The starting design is a 64-residue minibinder that lays two helices against its target, 1-acylglycerol-3-phosphate O-acyltransferase. All structures and effects on binding described here come from computational prediction, not from experiments.

Target sequence: MVRVICGIRWKVEGKENIPDQSCVILSNHQSTWETFYLQTVFSPQSTVIKKELLNIPFFGWAFRFLSPIAINRSDRNAAMHQLIDQGTHFLKKGNSVLIFPEGTRRDWPNLGKFSRGGAMLAKKAEVNVVPVVHNAGRYWPNGKWLKTPGIINVKIGQPITSEDKSTTELSKLAYEWVKENQKTLD

Starting design: QEEEEEEERVVNFLAAITEPFMKPVIKANEASGGKMPFSDDDLDQIAMLFFQFLLRLYRAKEQQ

Modelled complex:
Amino acid sequence: MVRVICGIRWKVEGKENIPDQSCVILSNHQSTWETFYLQTVFSPQSTVIKKELLNIPFFGWAFRFLSPIAINRSDRNAAMHQLIDQGTHFLKKGNSVLIFPEGTRRDWPNLGKFSRGGAMLAKKAEVNVVPVVHNAGRYWPNGKWLKTPGIINVKIGQPITSEDKSTTELSKLAYEWVKENQKTLD
Amino acid sequence: QEEEEEEERVVNFLAAITEPFMKPVIKANEASGGKMPFSDDDLDQIAMLFFQFLLRLYRAKEQQ
Repeated sequence: MVRVICGIRWKVEGKENIPDQSCVILSNHQSTWETFYLQTVFSPQSTVIKKELLNIPFFGWAFRFLSPIAINRSDRNAAMHQLIDQGTHFLKKGNSVLIFPEGTRRDWPNLGKFSRGGAMLAKKAEVNVVPVVHNAGRYWPNGKWLKTPGIINVKIGQPITSEDKSTTELSKLAYEWVKENQKTLD
Repeated sequence: QEEEEEEERVVNFLAAITEPFMKPVIKANEASGGKMPFSDDDLDQIAMLFFQFLLRLYRAKEQQ
């Protein structure tokens, strides 16, 4: 009965790969669903947000309570500095940080190129990267609520140590894992 | 098995609550006349933050 109301189900491989320590999570981005789910299994989390969202009346105060990483998206250099400085701080406090390295939401089954910002953060904070791939956009595209029943598949990869790797190597390893494991979804 | 079913219930429940919290935000965004337009990505981030807030409240209540 309750499941009929919500309609979304999922299967997860690799939940055992979620580390006890804080990490940078690099996930493809297709939907609102993965932002909800990943918060429940990688907890606690600090969320990277557009800085202006903290200025929303009434709600902006509550958002500050959530330990967000607020970036100025109109200035790429400032955004990177803010990500690295704030992200390192919260990672060291034990909060994981979810990054969508594609930069924006993509339609299933597309995968965009990964920017290096998440890998730079992981390297600076000396934490692991955990890659994640999923097909949530197949069933919950465009923010529409629960209109396409089906089973979302999620794969969580083994942590990739940032030790002895360049930012470029770390980003490439995460991207290649996501690309390869996207082929086996469905 | 029981934990996986509870996780599914919790995620779907909090997601379902998040939608009505988004309605005032969407209405304010439209009413601004483009003065402070929220993109689809911005609305996703707002929804993500609402969900995070609800999740923390839910877990705090579960402990009490």

Helix 1 of the binder runs past target I8, R9, W10 and F36. Helix 2 supplies most of the interface. Its acidic start faces target K50 and R105, its middle meets a hydrophobic surface that includes target I49, F59, F63 and L66, and its end reaches target Q39, T40 and S43. Each design below is made from the current lead, which is initially the starting design, and all substitutions are in the binder.

## Design 1: D41→E

Binder D41, early in helix 2, hydrogen-bonds to target T104. In the D41→E variant, predicted recognition of the target is about equal to that of the current lead, which stays. Glutamate keeps the bond and adds a salt bridge to target R73, perhaps worth little because water competes for both charges.

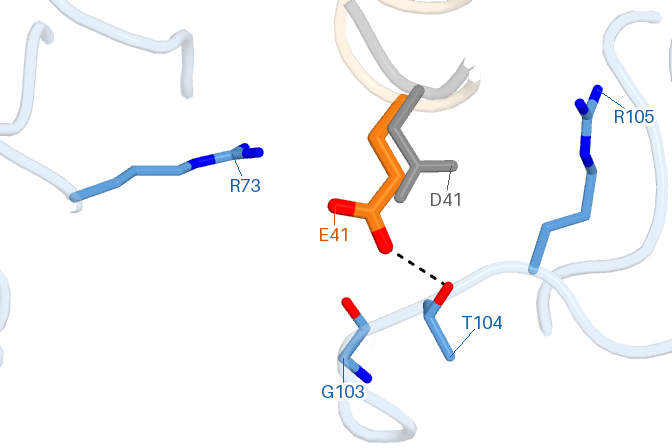
D41→E beside target R73, T104 and R105, with the old side chain in gray, the new one in orange and target residues in blue. Throughout, dashed lines are the polar contacts of just the one model drawn; the discussion ignores those that don't recur across predictions.

## Design 2: L49→M

Binder L49, midway along helix 2, rests against target I49, F63 and L66. In terms of binding, L49→M is expected to leave the binder on par with the current lead, and it is not kept. Methionine holds the same partners and also reaches target T47, so either flexible hydrophobic chain seems to suit this patch.

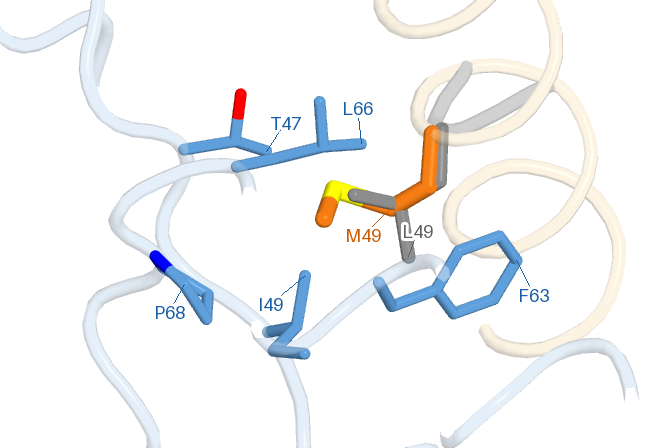
L49→M among target T47, I49, F63 and L66.

## Design 3: M48→Q + F53→M

In helix 2, binder M48 touches target T35 and T47 and bonds through its backbone to target Q39, while binder F53 lies against target L66. The predicted effect of M48→Q + F53→M is favorable for binding, and this design becomes the current lead.

Binder Q48 keeps the old contacts, M53 adds target F63, and binder L49 now meets target T47. Glutamine may better suit the polar threonines, and methionine may settle more easily than a rigid ring, but neither substitution is tested alone.

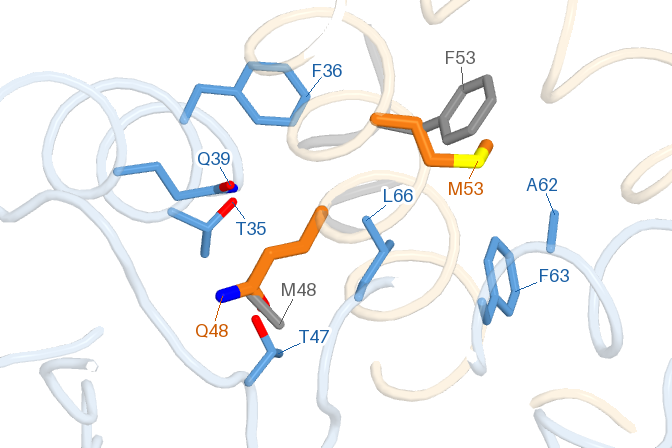
M48→Q + F53→M with target T35, Q39, T47, F63 and L66.

## Design 4: A15→T

Binder A15 in helix 1 sits against target F36. With A15→T, modelled recognition of the target roughly matches the current lead, so alanine stays. Threonine also touches target W140, which suggests room for a slightly larger side chain but little reward for this one.

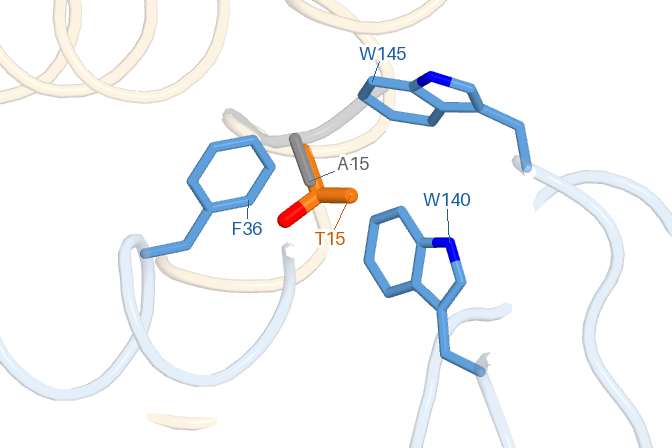
A15→T near target F36, W140 and W145.

## Design 5: T18→M + R56→T

Binder T18 in helix 1 grazes target F36. Binder R56, late in helix 2, leans on target L66 and hydrogen-bonds to the backbone of target F65. For binding, T18→M + R56→T is predicted to be inferior to the current lead, and the pair is dropped.

Methionine contacts target F36 and W145, while threonine loses the backbone bond and hardly reaches target L66. The cost could come from added bulk at position 18, the short branched chain at 56, or both.

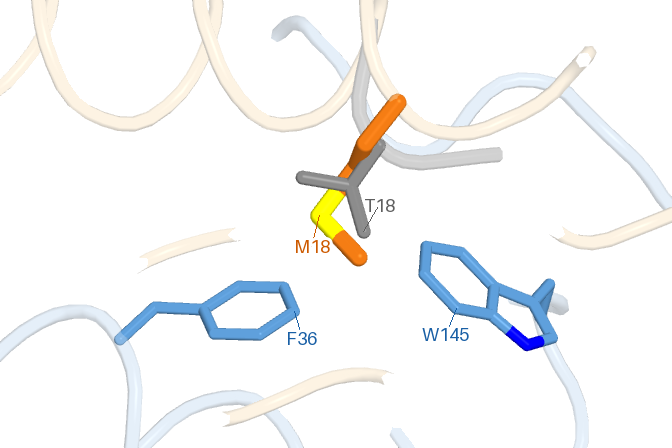
T18→M beside target F36 and W145.

## Design 6: E8→R + R59→Q

Binder E8 in helix 1 lies along target R9 and W10 and forms a salt bridge with target R3. Binder R59 in helix 2 hydrogen-bonds to target S43 and the backbone of target T40. The computed effect of E8→R + R59→Q is neutral for binding, leaving the current lead in place.

Binder R8 gives up the salt bridge but bonds to the backbone of target W10, and binder Q59 only brushes target S43. Gains and losses may cancel, or these outlying contacts may matter little.

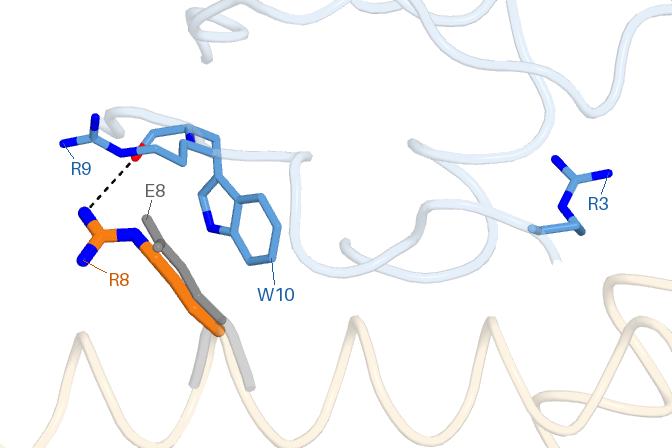
E8→R with target R3, R9 and W10.

## Design 7: N12→H + L49→W

Binder N12 in helix 1 hydrogen-bonds to the backbone of target I8, and binder L49 contacts target T47, I49, F63 and L66. In the N12→H + L49→W variant, predicted recognition is poorer than in the current lead, and neither change is kept.

Histidine preserves the bond and adds target W10. Tryptophan trades target T47 and I49 for F59 and A62, while binder I46 and F50 lose contact with target I56 and F63, respectively. The large ring plausibly disturbs its neighbors, though histidine may share the blame.

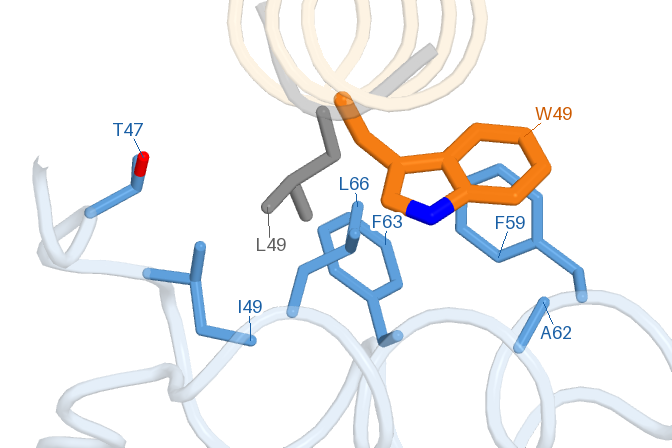
L49→W among target T47, I49, F59, A62, F63 and L66.

## Design 8: N12→P + Q52→N

Binder N12 bonds to the backbone of target I8. Binder Q52 in helix 2 touches target Q39 and L66 and hydrogen-bonds to target T47 and the backbone of target Q45. N12→P + Q52→N is expected to bind less well than the current lead and is set aside.

Proline touches target I5, I8 and W10 without the hydrogen bond, and asparagine bonds only to target Q39. Proline tends to strain helices and asparagine has less reach than glutamine, so either could be responsible.

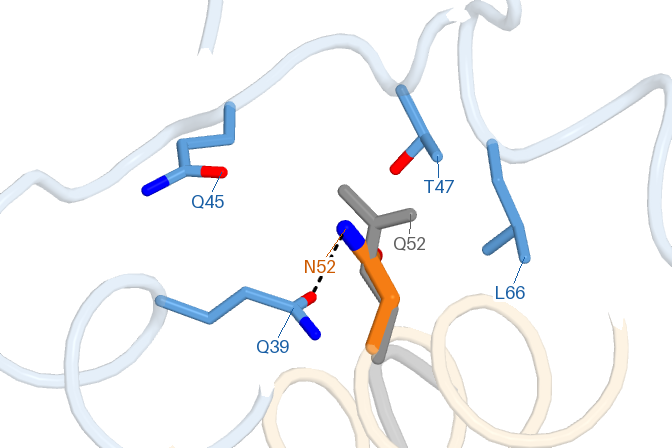
Q52→N with target Q39, Q45, T47 and L66.

## Design 9: L55→M

Binder L55, late in helix 2, covers target Q39 and T40. L55→M has a neutral predicted effect on binding and is not carried forward. Methionine covers the same residues, as might be expected of a hydrophobic chain of similar size.

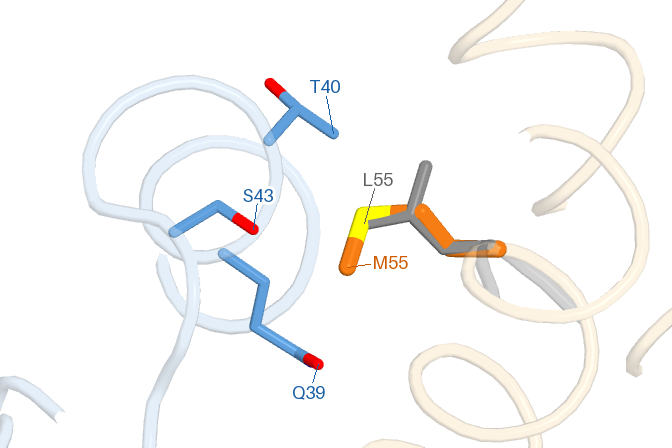
L55→M beside target Q39, T40 and S43.

## Design 10: R56→H

Binder R56 contacts target L66 and bonds to the backbone of target F65. In the R56→H variant, computed recognition is about equal to that of the current lead, which stands. Histidine loses the bond and only skims target L66. Those contacts therefore look dispensable, and their loss alone probably does not explain design 5.

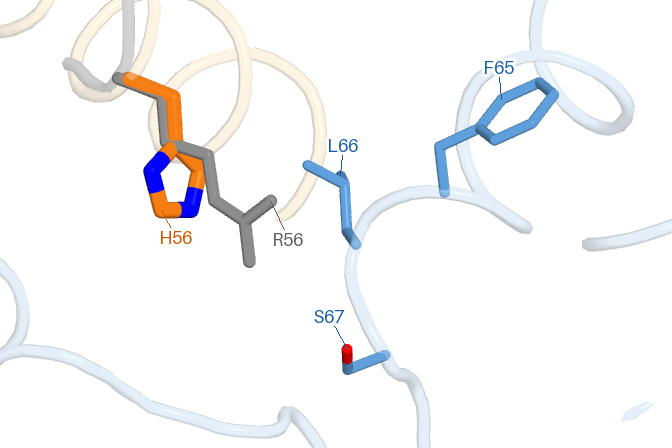
R56→H near target F65, L66 and S67.

## Design 11: E8→R

Binder E8, which pairs with target R3 and touches target R9 and W10, now changes alone. In terms of binding, E8→R is predicted to be on par with the current lead, so glutamate stays. Arginine again rests on target W10 and bonds to its backbone, possibly offsetting the lost salt bridge.

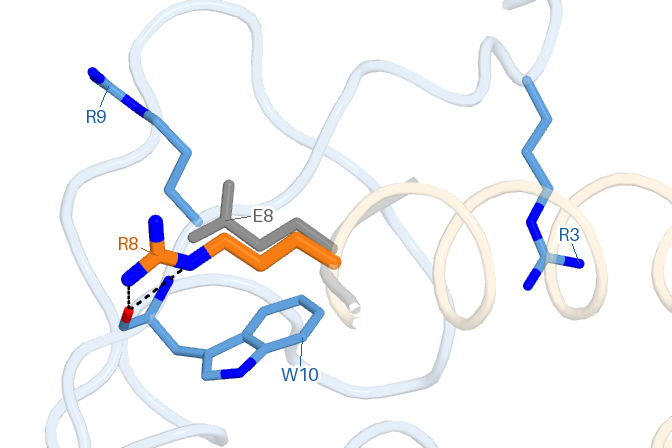
E8→R beside target R3, R9 and W10.

## Design 12: E8→R + D41→E

Binder E8 contacts target R3, R9 and W10, while binder D41 bonds to target T104 and forms a salt bridge with target R105. The modelled effect of E8→R + D41→E is neutral for binding, and the current lead is unchanged.

Binder R8 bonds to the backbone of target W10, and binder E41 keeps target T104 but loses the salt bridge. Combining these individually tolerated substitutions apparently adds nothing.

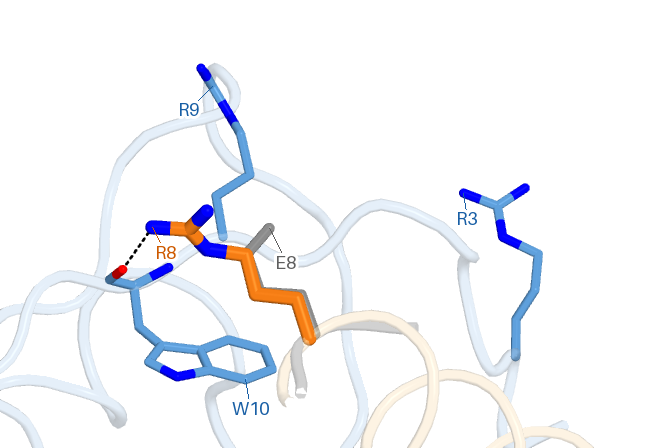
E8→R shown with target R3, R9 and W10.

## Design 13: L55→F

Binder L55 lies over target Q39 and T40. With L55→F, predicted recognition is level with the current lead, and leucine is retained. The ring contacts only target T40, and binder R59 loses its hydrogen bonds to target T40 and S43. As in design 6, those bonds seem to contribute little.

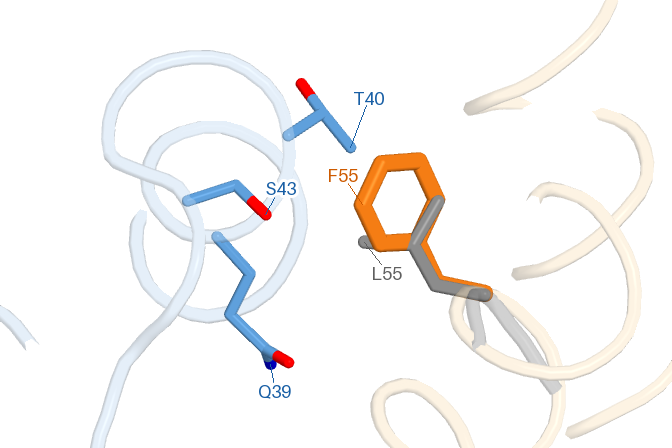
L55→F with target Q39, T40 and S43.

## Design 14: V11→F

Binder V11 in helix 1 touches target W10 and T40. In terms of binding the target, V11→F is predicted to make the binder superior to the current lead, which it replaces.

Phenylalanine leaves target T40 and nestles among target W10, W33, F36, Y37 and W140. It probably fills an aromatic pocket that valine is too short to occupy. The gain comes despite loss of the salt bridge between binder E8 and target R3.

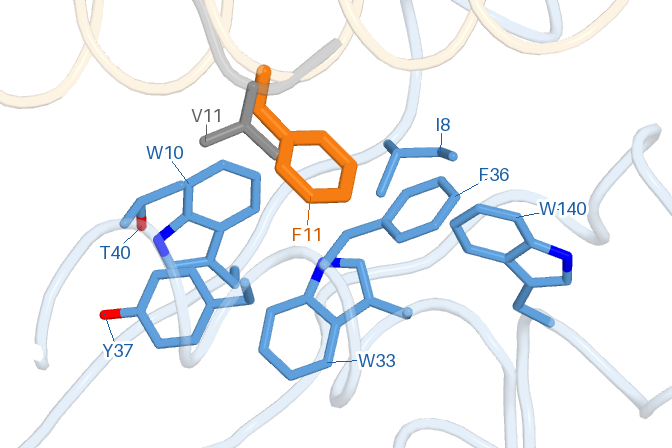
V11→F among target W10, W33, F36, Y37, T40 and W140.

## Design 15: A47→S

Binder A47 in helix 2 sits against target F36. The predicted effect of A47→S is neutral for binding, so the current lead keeps alanine. Serine retains that contact and adds target W145, and is presumably small enough to fit the same space.

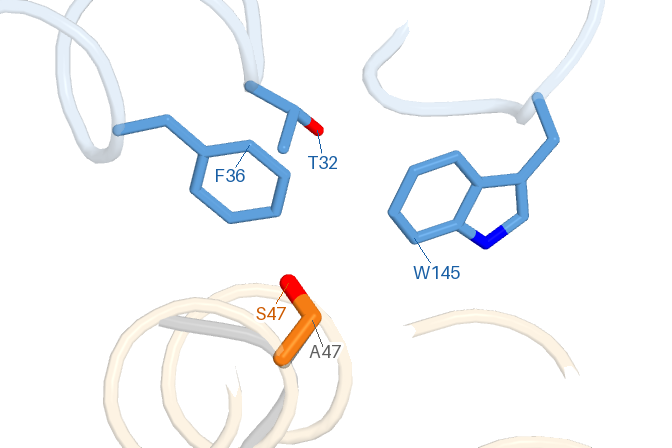
A47→S near target T32, F36 and W145.

## Design 16: D41→E + A47→S

Binder D41 forms a salt bridge with target R105, and binder A47 touches target F36. In the D41→E + A47→S variant, modelled recognition is about the same as in the current lead, which stays.

Serine still meets target F36, while glutamate loses the salt bridge and only grazes target R73 and G103. The exact partner of binder position 41 seems unimportant.

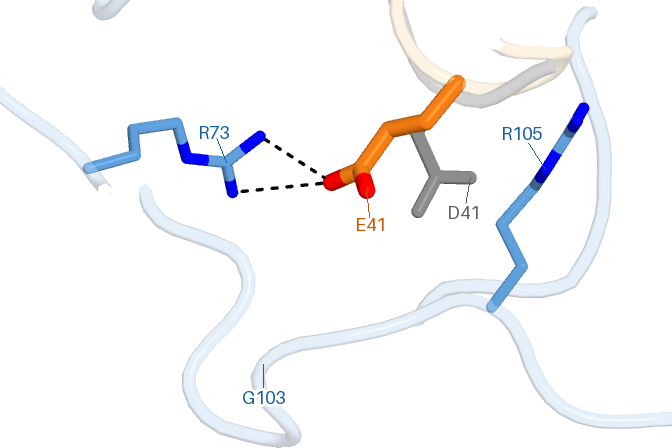
D41→E with target R73, G103 and R105.

## Design 17: F11→L + L55→I

Binder F11 occupies the target's aromatic pocket, and binder L55 covers target Q39 and T40. For binding, F11→L + L55→I is expected to be inferior to the current lead, and it is discarded.

Leucine keeps target W10 and Y37 but loses W33, F36 and W140, and isoleucine scarcely reaches target Q39 and T40. An underfilled pocket would agree with design 14, although looser contact at position 55 may contribute.

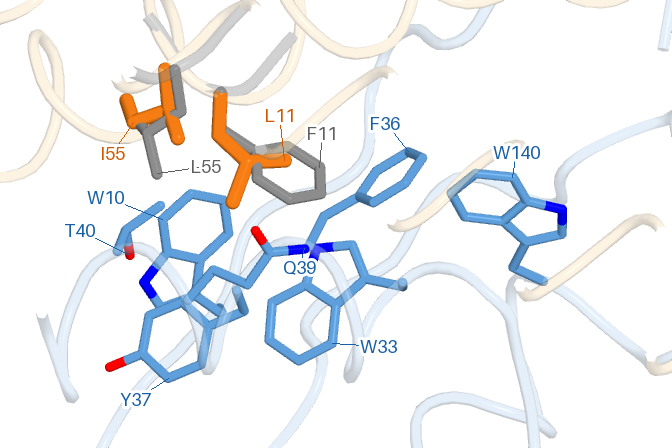
F11→L + L55→I with target W10, W33, F36, Y37, Q39, T40 and W140.

## Design 18: D42→E + Q45→L

Early in helix 2, binder D42 forms a salt bridge with target K50. Binder Q45 hydrogen-bonds to the backbone of target V48 and K50 and rests against target I49 and L53. The predicted effect of D42→E + Q45→L is strongly unfavorable for binding, and the current lead stands.

Glutamate preserves the salt bridge, but leucine cannot make the backbone bonds and has only glancing contacts. Binder F11 also loses target W140, and binder Q48 loses target T47. Leaving the target's strand without its hydrogen-bond partner is the likeliest cause, though Q45→L is not tested alone.

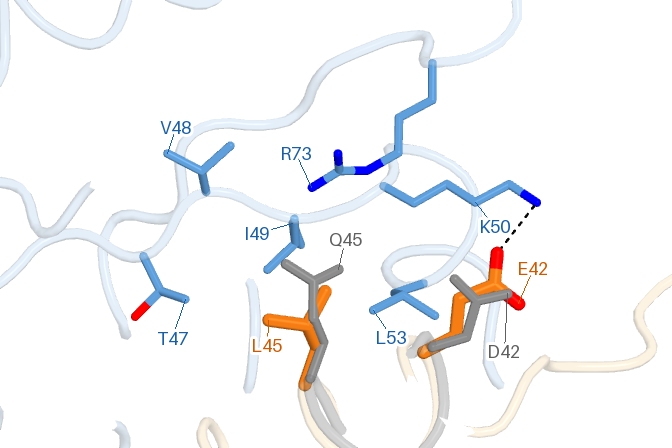
D42→E + Q45→L beside target V48, I49, K50 and L53.

## The resulting design

The best design overall is design 14, which carries V11→F + M48→Q + F53→M. It is predicted to bind far better than the starting design, and its interface is modelled with confidence.

Final sequence: QEEEEEEERVFNFLAAITEPFMKPVIKANEASGGKMPFSDDDLDQIAQLFFQMLLRLYRAKEQQ

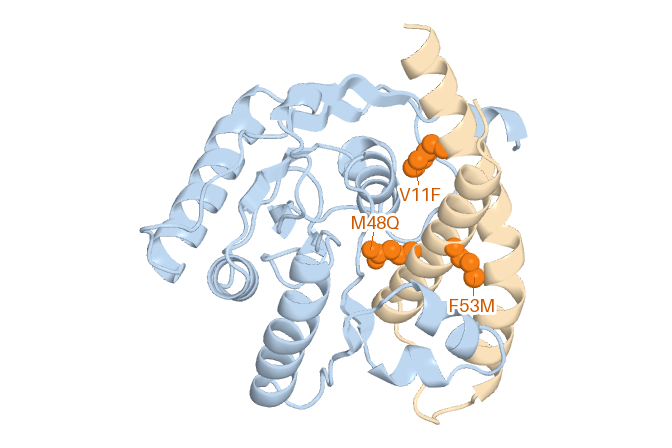
The final complex, with the target in pale blue, the binder in pale orange and the side chains that differ from the start as orange spheres.

## What this target wants from a binder

On helix 1, the predictions favor phenylalanine at position 11, reaching the aromatic pocket of target W10, W33, F36, Y37 and W140. This is the only gain traced to a single substitution.

On helix 2, they favor glutamines at 45 and 52, long enough to hydrogen-bond to the target backbone, and Q48 together with M53, although all of this evidence comes from paired changes. Leucine or methionine at 49 suits the hydrophobic patch around target F63 and L66. Binder I46, F50 and F51 add hydrophobic contact and binder D44 pairs with target R105, but these are never varied. Binder positions 8, 15, 41, 47 and 59 accept the substitutions tried without predicted benefit.

The predictions argue against changes that remove hydrogen bonds from binder Q45 or Q52, shrink F11, or put tryptophan at 49 or proline at 12, each seen only alongside another substitution. They also disfavor T18→M + R56→T. The pair that places leucine at 45 carries the largest predicted cost and is the one most worth avoiding.